Antibody Fv variants against a LuxR-related regulator from Cohnella ginsengisoli

The starting design is an antibody Fv whose heavy chain (HC) and light chain (LC) both meet a largely helical site on a LuxR C-terminal-related transcriptional regulator from Cohnella ginsengisoli. All structures and binding effects here are computed estimates that only experiments could confirm.

Target: MPSEPLTPREREVARRLVMGETNAQIGASLYMSEAAVKKHVNAMLSKYGLRNRTQLAARLLEKGAERLGH

Starting design: VH: EVQLVQSGPELKKPGASVKVSCKASGYSSNSPILNWVRQAPGQGLEWMGWINMNTGKLTYADDFKGRFVFSLDTSVSTAYLQISSLKAEDTAVYYCERESLGNNWGQGTLVTVSS VL: DIQVTQSPSSLSASVGDRVTITCITSTDFLSVINWYQQKPGKVPKLLISGGSDLVPGVPSRFSGSGSGTDFTLTISSLQPEDVATYYCLQSLILTPTFGQGTKVEIK

Numbering runs sequentially along each chain, and residues without an HC or LC label belong to the target. HC Glu99 forms salt bridges with Arg15 and Arg16, HC Ile33 and Trp50 pack against Met19, and HC Leu101 rests on Leu30 and Tyr31. LC Val32 lies against Arg11 and Glu12, LC Asp53 pairs with Arg9, and LC Phe29 and Leu94 reach the helix near the target's C-terminus. Each variant is built on and compared with the working design, the best so far.

1. HC Asn30→Gln + LC Gly50→Leu + LC Ser91→Asp scores below the starting design and is dropped. Originally, HC Asn30 grazes Gln25, LC Gly50 grazes Glu12, and LC Ser91 packs against Arg15. The variant yields no reliable binding pose, so its new contacts are unknown. Leucine may crowd a spot that suited glycine, but no single swap can be blamed.

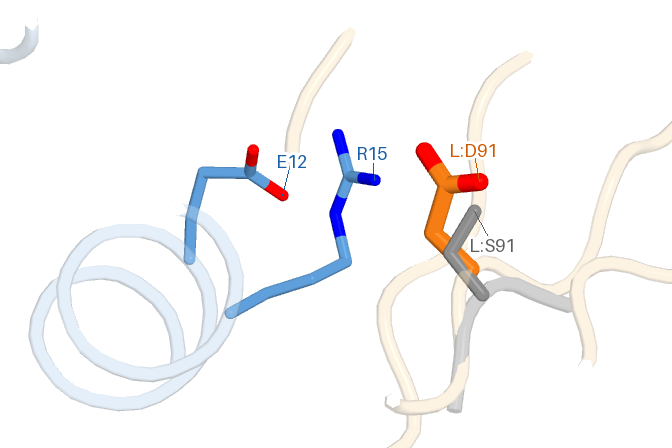
LC Ser91→Asp beside Glu12 and Arg15, with the old side chain gray, the new one orange and target residues blue. These views use one predicted model apiece and draw its polar contacts as dashes; some don't hold up in repeat predictions, and the text doesn't count them.

2. HC Ser100→Asp leaves predicted binding about the same. Neither side chain in this CDR-H3 position holds a steady target contact, so the added charge apparently finds no partner. Elsewhere, LC Leu92 gains packing on Leu68 while HC Leu101 loses Leu30. The serine stays.

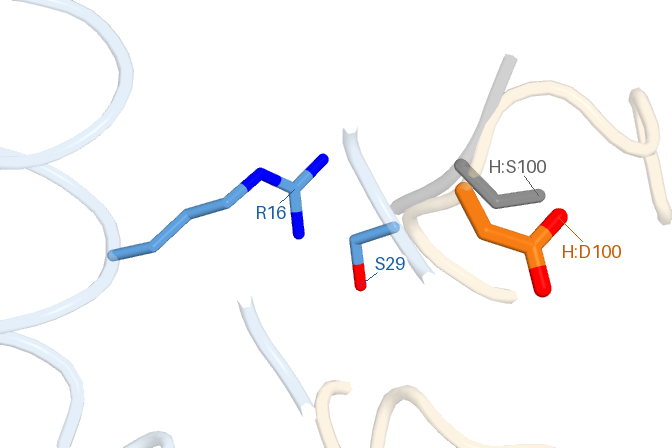
HC Ser100→Asp, shown with Arg16 and Ser29.

3. HC Asn30→Leu scores level with the working design and is set aside. Like asparagine, leucine only brushes Gln25, which suggests too little burial at this CDR-H1 position to reward a hydrophobic group. HC Leu101 again loses its contact with Leu30.

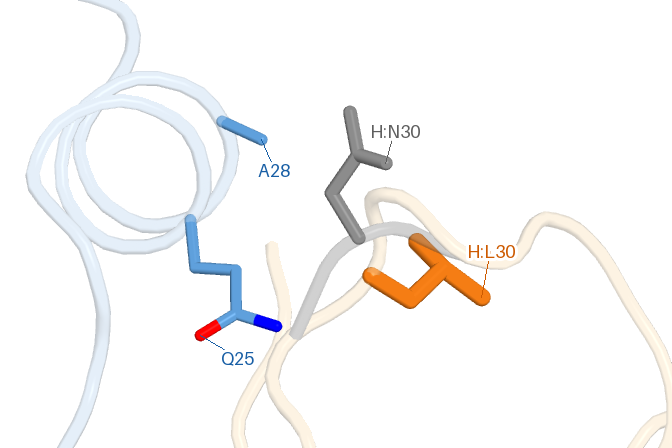
HC Asn30→Leu, shown with Gln25 and Ala28.

4. LC Leu92→Ile is expected to have little effect on affinity. Both isomers make only glancing contact with Arg15 and Leu68 from CDR-L3, so moving the side chain's branch point seems to matter little. Leucine is retained.

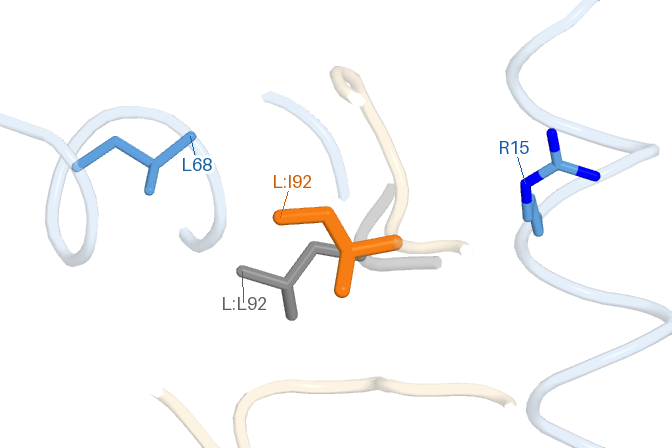
LC Leu92→Ile, shown with Arg15 and Leu68.

5. With LC Leu94→Phe, predicted binding is essentially unchanged. Leucine in this CDR-L3 position packs on Leu61, and the larger ring also reaches Gly64 and Leu68. LC Pro56, however, loses its packing on Tyr31, which may offset the wider coverage. The swap is not kept.

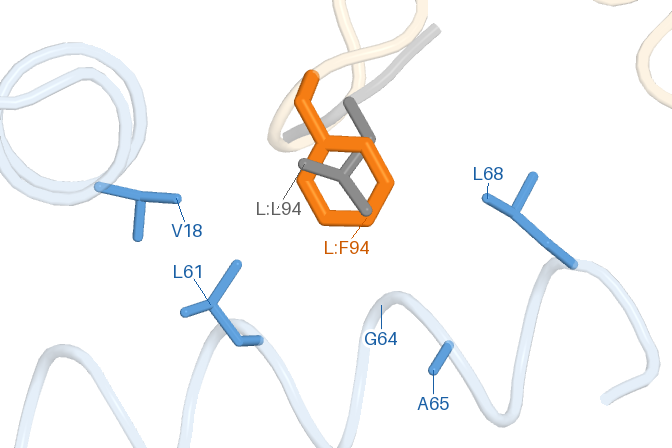
LC Leu94→Phe, shown with Val18, Leu61, Gly64, Ala65 and Leu68.

6. LC Phe29→Leu scores about the same as the working design, which stays as it is. The CDR-L1 phenylalanine lies against Lys63 and Arg67, whereas leucine holds only Arg67. Neither the aromatic ring nor the Lys63 contact appears essential.

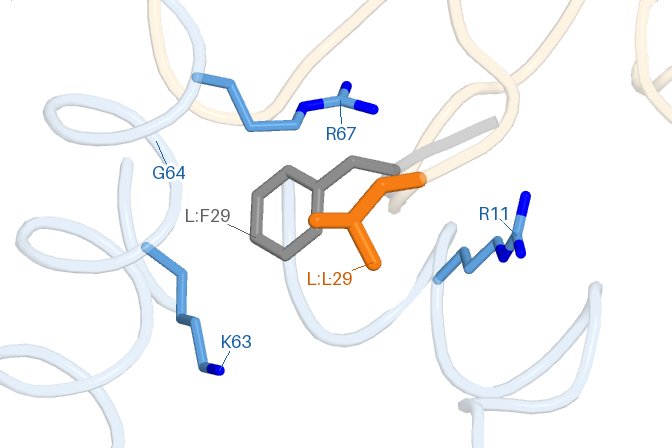
LC Phe29→Leu, shown with Arg11, Lys63, Gly64 and Arg67.

7. HC Ser31→Val is predicted to strengthen binding greatly and becomes the working design. The CDR-H1 serine merely skims Arg16, Glu21 and Ser29, while valine packs on Ala28, a natural partner for a small nonpolar group. CDR-H3 also engages more closely: HC Glu99 packs on Arg16, HC Ser100 meets Ser29, and HC Gly102 makes a backbone hydrogen bond with Tyr31. The size of the gain may reflect better seating of both loops.

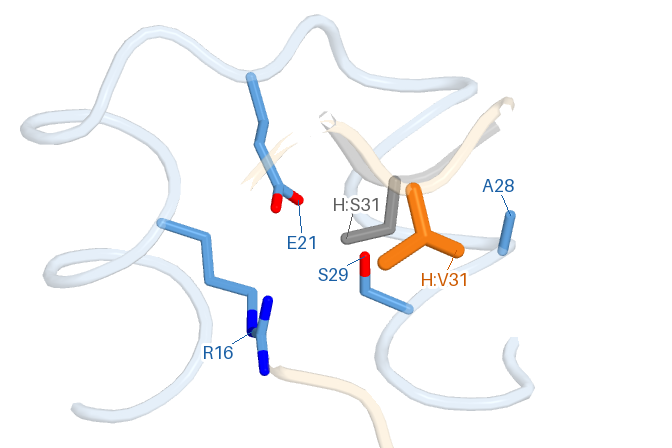
HC Ser31→Val, shown with Arg16, Glu21, Ala28 and Ser29.

8. HC Pro32→Leu is expected to reduce affinity. Proline packs against Glu21 and Gln25, but leucine keeps only Gln25, and the neighboring HC Val31 loses Ala28. Proline's ring restricts the backbone and plausibly holds CDR-H1 in the shape that presents the valine. It remains in place.

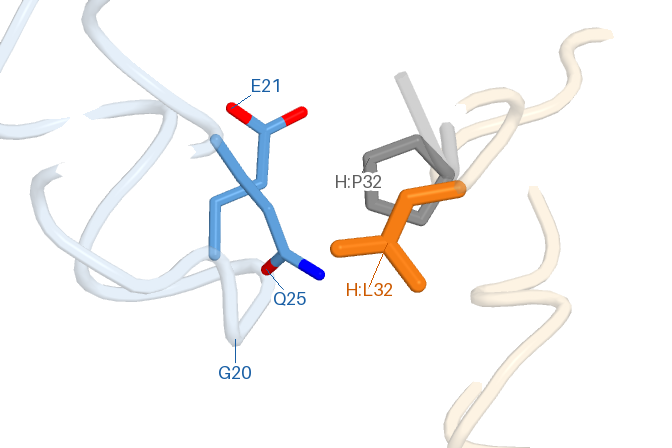
HC Pro32→Leu, shown with Gly20, Glu21 and Gln25.

9. HC Leu101→Thr makes the design less likely to bind, by the model, and is discarded. Leucine packs on Leu30 and Tyr31 and shares a backbone-to-backbone hydrogen bond with Ser29. Threonine retains only the Tyr31 packing, and the hydrogen bonds from HC Gly102 to Tyr31 and LC Ser49 to Glu12 also disappear. The shorter, more polar side chain probably anchors CDR-H3 less well on this nonpolar patch.

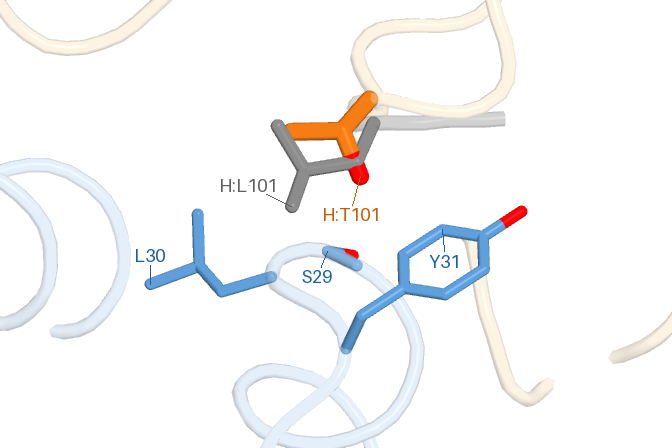
HC Leu101→Thr, shown with Ser29, Leu30 and Tyr31.

10. LC Asp28→Gln + LC Val32→Arg + LC Thr95→Met scores far below the working design and is dropped. Beforehand, LC Asp28 has a salt bridge and a backbone hydrogen bond with Arg11, LC Val32 packs on Arg11 and Glu12, and LC Thr95 just reaches Leu68. The variant cannot be placed on the target with confidence. Removing an acid and adding a bulky positive group near Arg11 could both be costly, though their effects are not separated.

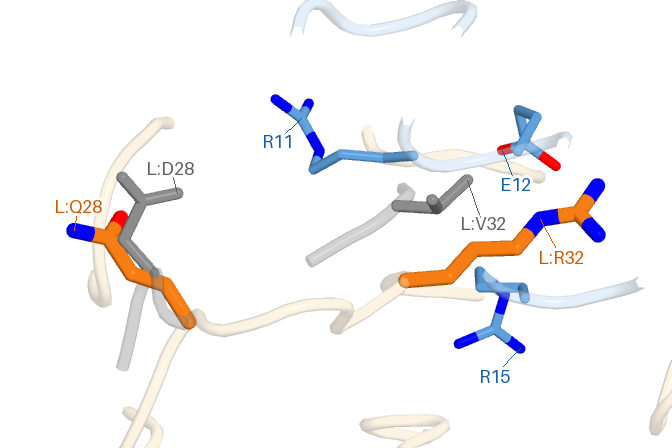
LC Val32→Arg and LC Asp28→Gln, shown with Arg11, Glu12 and Arg15.

11. HC Glu99→Val is predicted to weaken binding sharply. The CDR-H3 glutamate forms salt bridges with Arg15 and Arg16, and also engages Arg16 through packing and a backbone hydrogen bond. With valine, no dependable pose emerges. The arginine pair likely needs a negative partner, which valine cannot supply, and the swap is rejected.

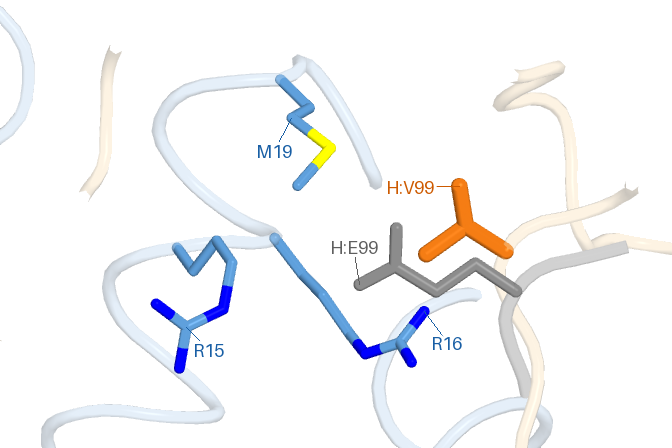
HC Glu99→Val, shown with Arg15, Arg16 and Met19.

12. HC Glu99→Asp is expected to enhance affinity and is carried forward. Aspartate preserves the salt bridges with Arg15 and Arg16 and the backbone hydrogen bond to Arg16. Packing on Arg16 is lost, as is a backbone hydrogen bond from LC Leu92 to Arg15, so the contacts alone do not explain the gain. A shorter acid may give up less flexibility while supplying the same charge.

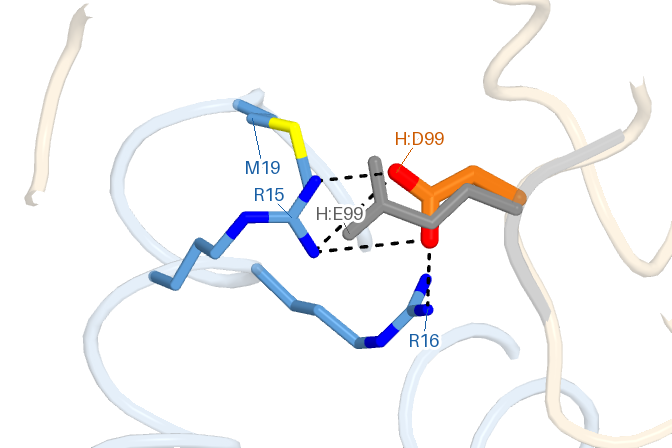
HC Glu99→Asp, shown with Arg15, Arg16 and Met19.

13. HC Lys57→Met + LC Ile93→Leu + LC Pro96→Ser scores above the working design and replaces it. In CDR-H2, lysine's hydrogen bond to the Val18 backbone gives way to methionine packing on Met19. In CDR-L3, LC Leu93 keeps Val18 and trades Ala14 for Leu60, while LC Ser96 brushes Arg15 where proline had no steady contact. LC Leu94 also gains Val18. Better nonpolar coverage is a plausible reason, but the credit belongs to the swaps as a set.

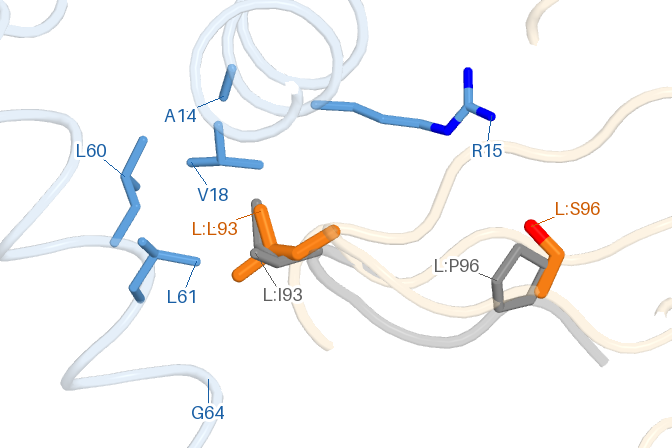
LC Ile93→Leu and LC Pro96→Ser, shown with Ala14, Arg15, Val18, Leu60, Leu61 and Gly64.

14. HC Asn30→Thr makes no clear difference to predicted binding. Asparagine now lightly touches Gln25, Ala28 and Ser29, and threonine similarly skims Gln25 and Ala28. As with leucine earlier, the result suggests a tolerant position at the rim. Asparagine stays.

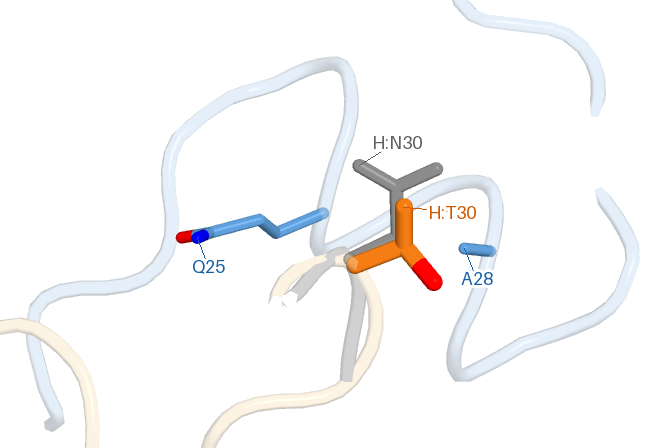
HC Asn30→Thr, shown with Gln25 and Ala28.

15. LC Ser91→His is about as likely to bind as the working design, by the model. Histidine keeps serine's packing on Arg15 and adds a hydrogen bond to it, while HC Met57 gains Gly20. The cost of stripping water from polar groups may cancel the benefit of the new bond. The swap is not adopted.

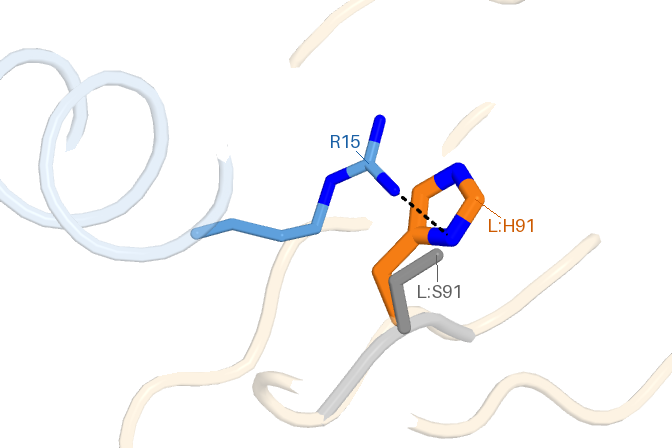
LC Ser91→His, shown with Arg15.

The best design overall is variant 13, carrying HC Ser31→Val + HC Lys57→Met + HC Glu99→Asp + LC Ile93→Leu + LC Pro96→Ser. It scores far above the starting design, and its interface is predicted with confidence.

Final design: VH: EVQLVQSGPELKKPGASVKVSCKASGYSSNVPILNWVRQAPGQGLEWMGWINMNTGMLTYADDFKGRFVFSLDTSVSTAYLQISSLKAEDTAVYYCERDSLGNNWGQGTLVTVSS VL: DIQVTQSPSSLSASVGDRVTITCITSTDFLSVINWYQQKPGKVPKLLISGGSDLVPGVPSRFSGSGSGTDFTLTISSLQPEDVATYYCLQSLLLTSTFGQGTKVEIK

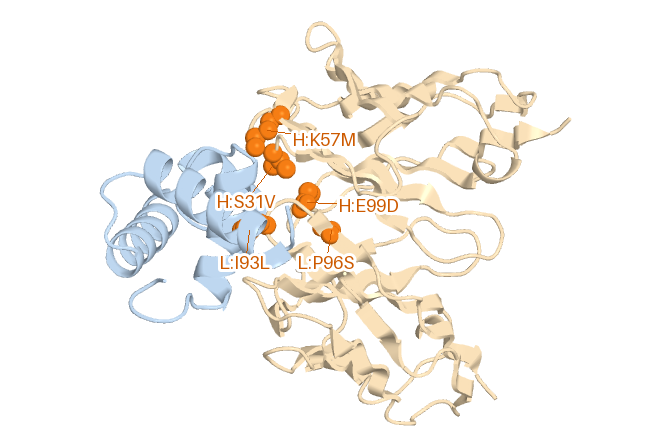
The whole final complex, with the target pale blue, the binder pale orange and side chains that differ from the start as orange spheres.

For this target, the predictions favor an acid at HC 99 facing Arg15 and Arg16, with aspartate preferred to glutamate. They favor a small nonpolar side chain at HC 31 against Ala28, proline beside it at HC 32, and leucine at HC 101 against Tyr31. Nonpolar coverage of Val18, Met19, Leu60 and Leu61 also appears useful, though HC Met57 and LC Leu93 are supported only together with LC Ser96. HC 30 and 100 and LC 29, 91, 92 and 94 tolerate the single swaps tried, and added contacts there bring no clear predicted gain. The changes to avoid are removing the charge at HC 99, replacing the proline at HC 32 and putting a short polar residue at HC 101. On less direct evidence, the predictions also favor keeping LC Asp28 and Val32 against Arg11 and avoiding added positive charge there.